# A nanobody against a lysozyme inhibitor domain

The target is the C-type lysozyme inhibitor domain-containing protein of Paramagnetospirillum marisnigri, or possibly one domain of it: MLGALAWPQSLAAATRNCTSDILLQCRKAGCEPPEELHSNLVIDYGRRSLTYCVGTACFEARLAVVKSQGEELIAFNGQRVQPGEPRFAGGLATIYQGGKSATVGRFEADGSASFSPMTCE

The starting binder is a nanobody of 119 residues: QVQLVESGGGLVQAGGSLRLSCAASGSTGRNVSMGWYRQAPGKQRELVATIFGSGNTNYADSVKGRFTISRDNAKNTVYLQMNSLKPEDTAVYYCRHTILRGPSLFPYWGQGTQVTVSS

The site combines a target loop, bearing acidic E32, E35 and E36 and hydrophobic L37, with strands that present L23, Q25, V54, F59, R106 and E108. On the loop, binder R96 forms a salt bridge with target E32, binder S33 and T98 hydrogen-bond to target E35, and binder F52, S54 and N56 gather around target E36. Binder residues 103 to 105, in the third binding loop (CDR3), reach the strands.

Numbering is sequential along each chain, not by an antibody scheme, and all swaps are in the binder. Every structure and binding outcome described here is computed, not measured.

## CDR3 and its neighbouring loops

The first mutant, N56K/S104Y, leaves predicted binding about the same. Lysine gives up the asparagine's hydrogen bond to target E36. Tyrosine rests against target E108 instead of bonding to it, and bonds to the backbone of target P86, while binder L105 loses its hold on target Q25. Gains and losses may cancel, and the starting design is kept.

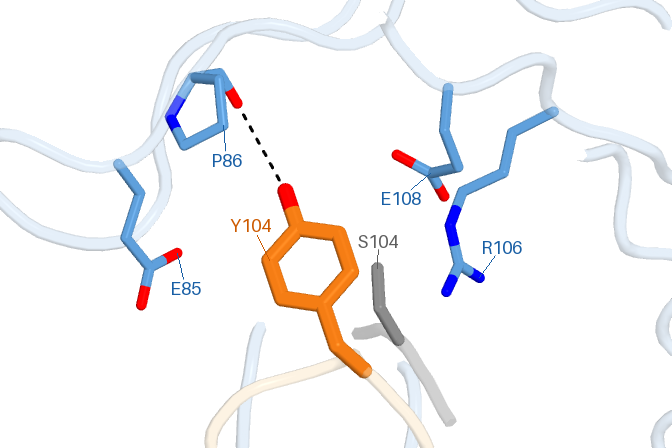
S104Y, with the old side chain in gray, the new one in orange and target E85, P86, R106 and E108 in blue. In every panel, a dashed line is a polar contact in that particular model; the description keeps to bonds found in a majority of the models.

With V32I/G102S, predicted affinity falls sharply, and the nanobody cannot be placed reliably. Binder V32 only brushes target E35 and L37, and binder G102 is similarly peripheral, so the old contacts do not explain the loss.

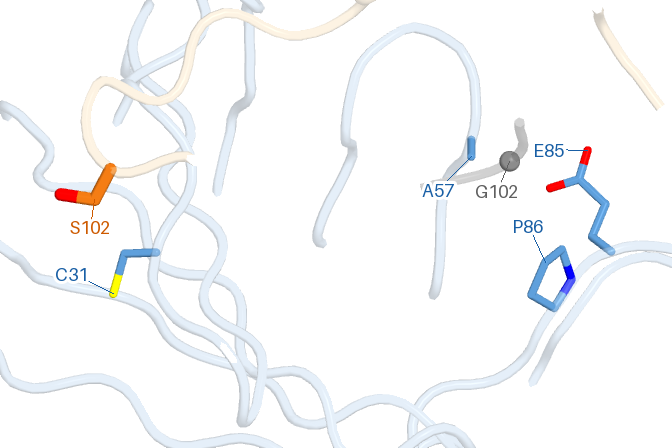
G102S, laid onto the earlier design's pose, near target C31, A57, E85 and P86.

V32F/R96K/P103R is predicted to destabilize the complex severely, leaving no dependable model of the new contacts. It shortens the side chain paired with target E32 and puts a positive charge where proline lies against target V54, A57, F59 and R106. Repulsion from that target arginine is plausible, but no swap is tested alone.

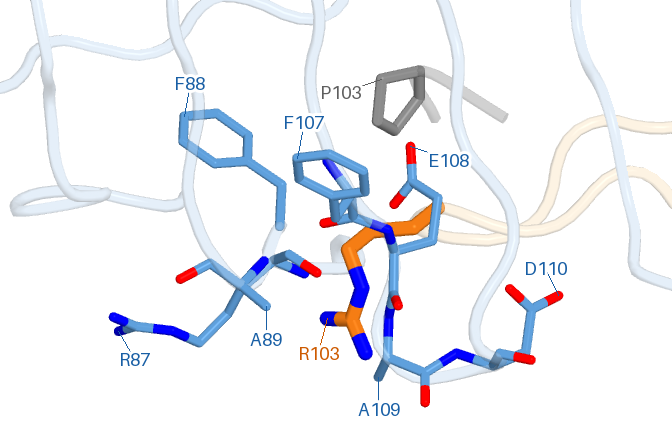
P103R, superimposed on the earlier design's pose, near target R87, F88, E108 and D110.

S33N/L105Y brings a large predicted loss and no convincing bound arrangement. Binder S33 ordinarily bonds to target E35, while binder L105 fits among target L23, Q25 and E35. Both replacements are larger, so crowding around that glutamate is a possible cause.

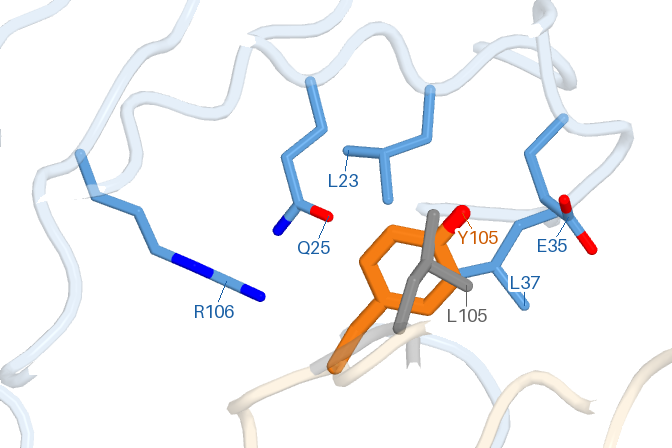
L105Y among target L23, Q25, E35, L37 and R106.

For N56P/P107V, predicted binding is much weaker, and the docking is uncertain. Proline cannot reproduce the asparagine's hydrogen bond to target E36, though the first mutant loses that bond without net harm. Binder P107 only grazes target R27 and E32. Adding one proline and removing another may instead disturb the shapes of the loops.

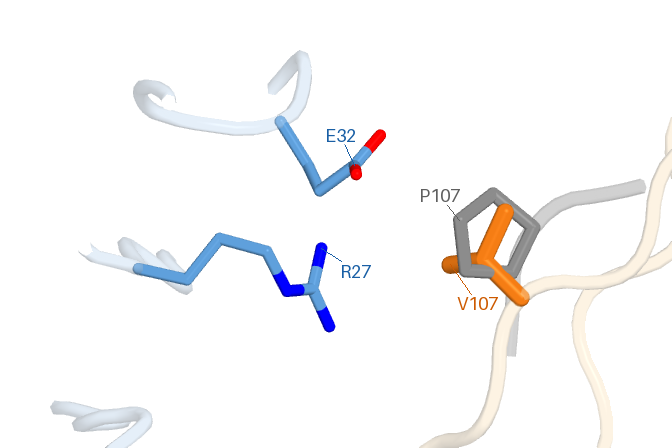
P107V beside target R27 and E32.

## Around target E35 and E108

R30Y/F52W/S104T gives a predicted gain and becomes the best design so far. Tryptophan keeps the phenylalanine's contact with target E36 and adds a hydrogen bond to target E35, which its ring NH makes possible. Threonine preserves the serine's bond to target E108, and binder Y30 finds no lasting partner. Elsewhere, binder R96 gains a salt bridge to target E35, and binder V32 meets target L37. Better pairing of the glutamate is a reasonable explanation, though the swaps share the credit.

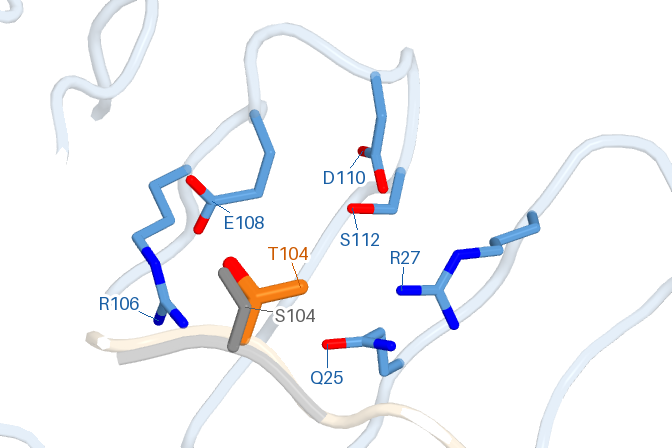
S104T with target Q25, R27, R106, E108, D110 and S112.

Predicted affinity rises when M34F/P103S is added, and both swaps are carried forward. Serine retains the proline's contact with target F59, and a hydrogen bond to target E108 takes the place of a backbone bond to target R106. Binder Y30 now lies against target G55 and T56. Binder residue 34 has no steady target contact before or after, so any contribution from it is presumably indirect.

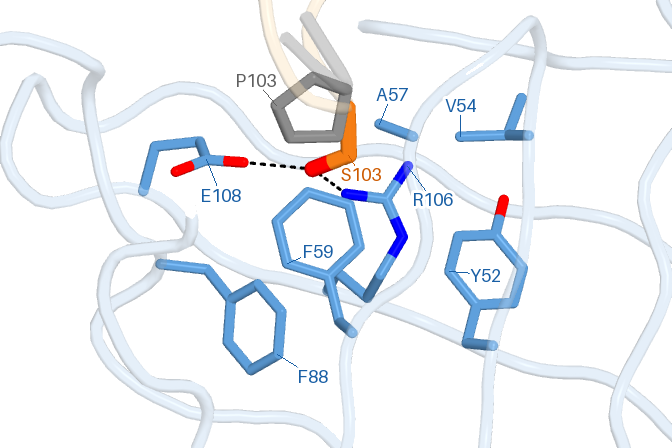
P103S among target V54, F59, R106 and E108.

G102A/T104Y/L105V is predicted to be harmful and is set aside. Alanine touches target E85, and tyrosine trades the hydrogen bond to target E108 for one to target S112. The shorter valine still reaches target L23 but loses the leucine's packing against target Q25 and E35 and its backbone bond to target R27. Binder Y30 and L100 also leave target L37. The new contacts apparently fail to repay these losses.

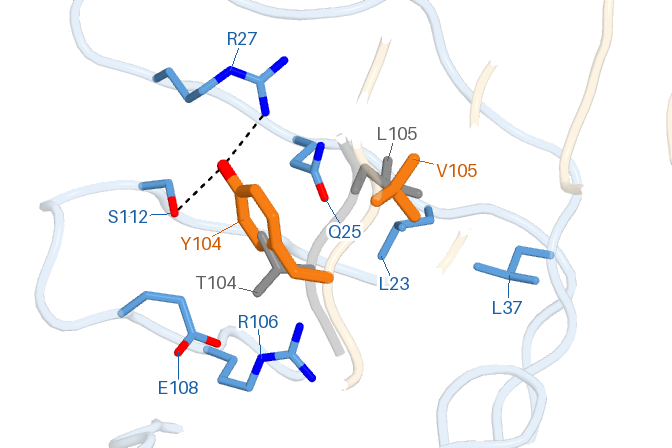
T104Y/L105V with target L23, Q25, R27, E108 and S112.

The mutant S33R/P107F shows a large predicted loss, with no trustworthy placement on the target. Arginine might seem a natural partner for target E35, but the small serine already reaches it, and a long side chain may not fit. Phenylalanine also replaces a proline that now rests against target E32, so the cause remains open.

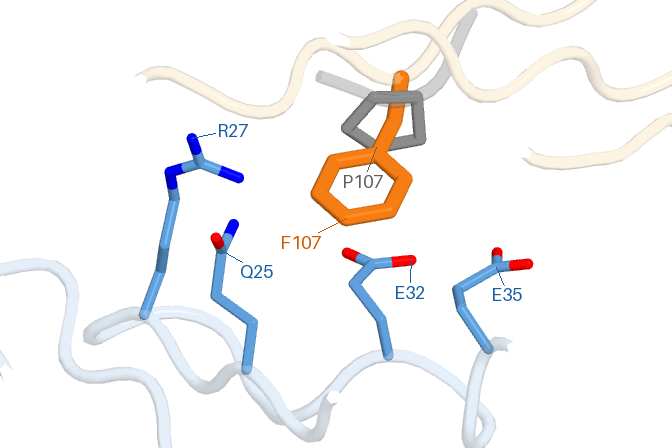
P107F, laid onto the earlier design's pose, near target Q25, R27, E32 and E35.

## The strand surface around target F59

Predicted binding is far weaker with S54P/S103Y/L105P. Tyrosine spreads over target V54, F59, V81 and F88, a hydrophobic patch suited to a ring, but the bond to target E108 disappears. Binder residue 54 loses its bond to target E36. Proline at binder position 105, which has no backbone NH, keeps a backbone bond to target Q25 but not to target R27, and binder Y30 loses its packing. Extensive contact at one position evidently does not ensure a better interface.

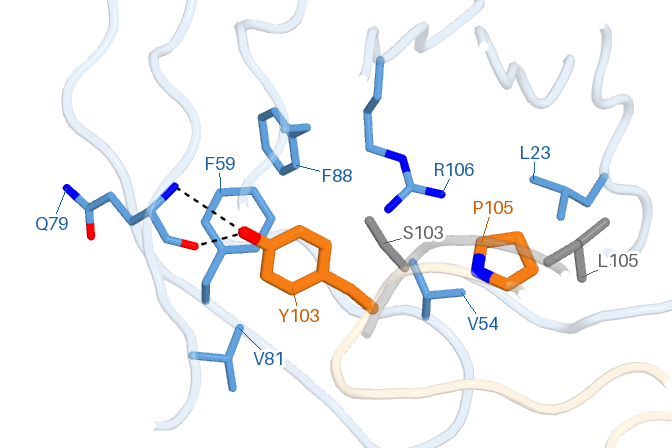
S103Y/L105P with target L23, V54, F59, Q79, V81 and F88.

Y30R/S103Q is predicted to be harmless but no improvement, so it is not kept. Arginine gives up the tyrosine's packing against target L37, G55 and T56. Glutamine loses the serine's bond to target E108 but reaches farther, bonding to target R106 and the backbone of target Y52 and A57. One swap may offset the other, or neither may matter much.

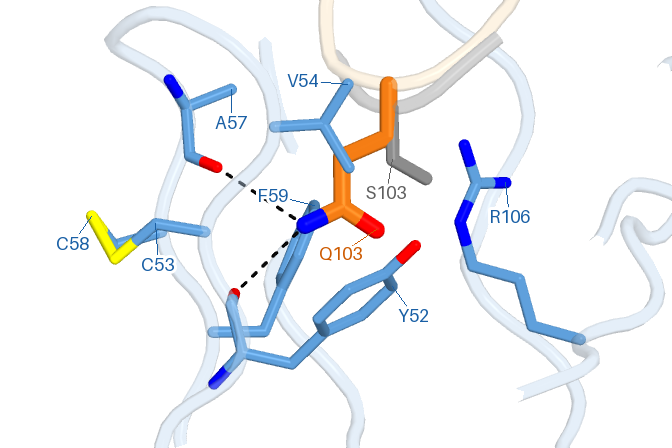
S103Q among target Y52, V54, A57, F59 and R106.

With S103L/L105N, predicted affinity falls. The new leucine covers target V54, A57, F59 and F88, but its side chain cannot hydrogen-bond to target E108. Asparagine preserves the backbone bonds to target Q25 and R27, yet loses packing against target Q25 and E35. The side chain of binder L105 may therefore matter in its own right, although the paired swap prevents a firm conclusion.

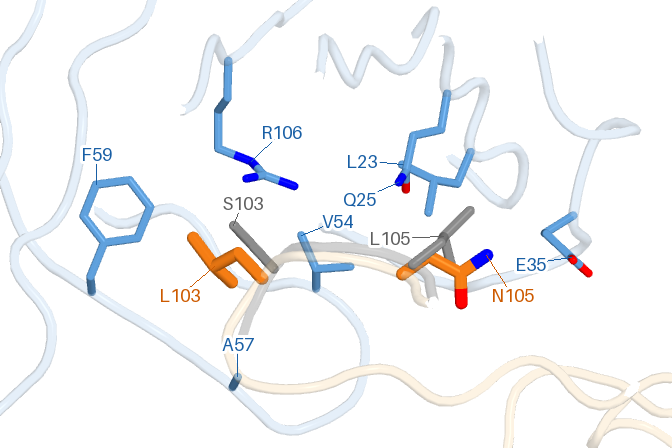
S103L/L105N with target L23, Q25, E35, V54, F59 and R106.

## Along the acidic loop

Y30R/W52F/F106L is predicted to destabilize the complex greatly. Phenylalanine lies against target E35 and E36 but cannot donate the tryptophan's hydrogen bond, and arginine only skims the surface that tyrosine covered. Binder residue 106 stays marginal, near target R27. Binder V32 also leaves target L37, and binder S103 loses its bond to target E108. Since Y30R is tolerated alongside S103Q, suspicion leans toward the other swaps, with W52F showing the clearer change in contacts.

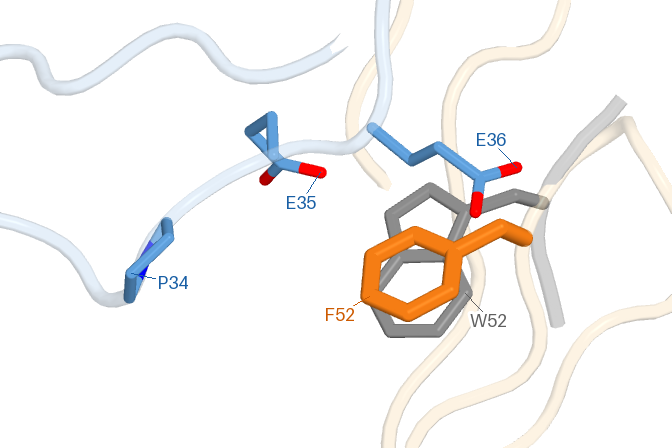
W52F beside target P34, E35 and E36.

R96F/S103H makes predicted binding much weaker, and no reliable complex emerges. Phenylalanine cannot replace the arginine's salt bridges to target E32 and E35, which may leave these charges poorly compensated. Histidine, replacing the serine that bonds to target E108, could also contribute.

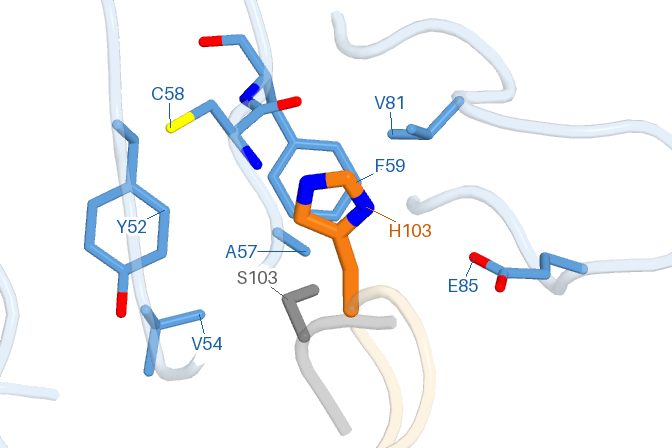
S103H, superimposed on the earlier design's pose, near target Y52, V54, F59 and V81.

A large predicted loss follows R96S/T98K/P107F. Serine makes no steady contact, but lysine takes over the salt bridges to target E32 and E35, and phenylalanine meets target Q25 and E32. Meanwhile, binder L105 loses its backbone bonds to target Q25 and R27, and binder S103 its bond to target E108. Pairing the same charges seems insufficient when the rest of CDR3 sits differently.

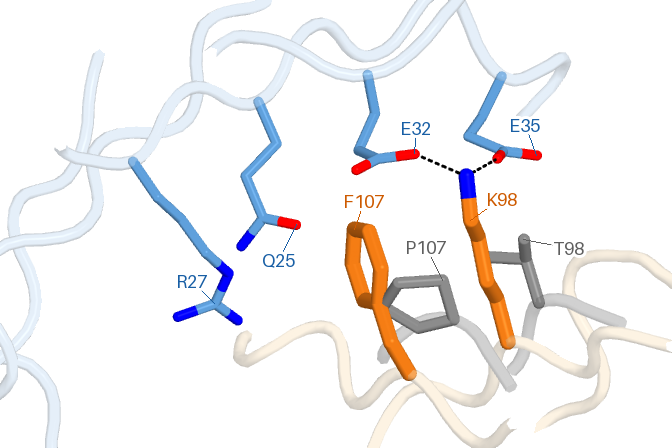
T98K/P107F with target Q25, R27, E32 and E35.

S54A/T98A is predicted to be helpful, and this mutant becomes the best design so far. The alanines remove hydrogen bonds to target E36 and E35, respectively. Binder L105 shifts its packing from target Q25 to target E32, and binder N56 lies less closely against target E36. These contacts do not readily explain the gain. A hydroxyl must shed water to bond at an interface, so these particular bonds may have been worth little.

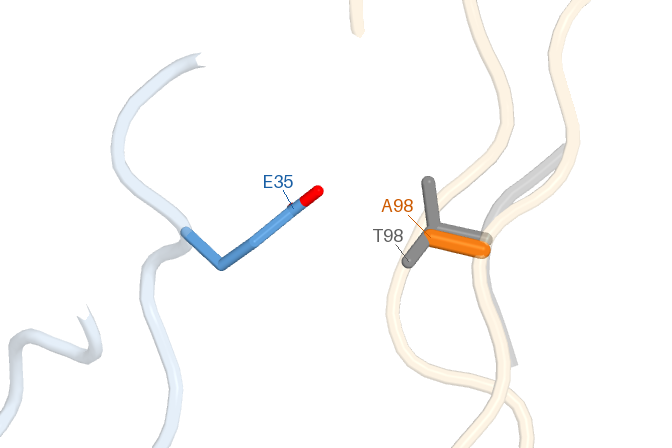
T98A beside target E35.

With W52E/L100F/P107S, predicted affinity falls steeply, and the model settles on no clear binding position. Glutamate puts a negative charge where tryptophan meets target E35 and E36, making repulsion likely. The mutant also enlarges the side chain touching target L37 and V54 and removes the proline beside target E32, so the blame cannot be divided.

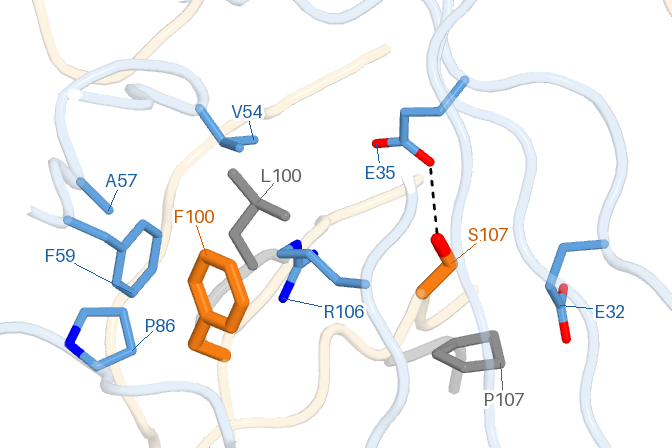
L100F/P107S with target E32, E35, V54, A57 and F59.

## The whole interface

The best design overall carries R30Y/M34F/F52W/S54A/T98A/P103S/S104T. Its interface is modelled with confidence, and its predicted binding is far stronger than that of the starting nanobody.

Its sequence is: QVQLVESGGGLVQAGGSLRLSCAASGSTGYNVSFGWYRQAPGKQRELVATIWGAGNTNYADSVKGRFTISRDNAKNTVYLQMNSLKPEDTAVYYCRHAILRGSTLFPYWGQGTQVTVSS

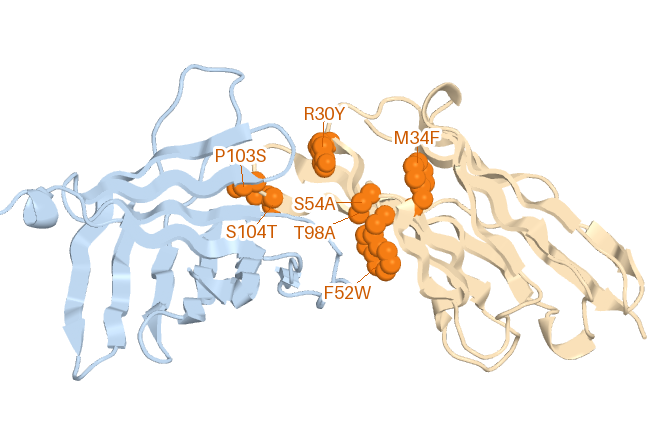
The final complex, with the target in pale blue, the binder in pale orange and the side chains that differ from the start as orange spheres.

The predictions favor a binder that meets the acidic loop with a positive charge and well-placed hydrogen-bond donors. Binder R96 bridges target E32 and E35, while the binder's small S33 and aromatic W52 both bond to target E35. Not every available bond is needed: alanines serve well together at binder positions 54 and 98, and the bond from binder N56 to target E36 appears dispensable. Nearby, binder Y30, V32 and L100 surround target L37 with nonpolar surface.

On the strands, the favored arrangement has a neutral polar residue at binder position 103 (serine, or possibly glutamine) against target F59 and R106, and threonine at binder position 104 bonding to target E108. Leucine is preferred at binder position 105, with its backbone bonded to target Q25 and R27.

Every mutant that replaces binder S33, R96, G102, L105 or P107 shows a predicted loss, though always in company with other swaps. The predictions thus favor keeping these residues, avoiding negative charge opposite the acidic loop, and not trading CDR3's established contacts for bulkier packing.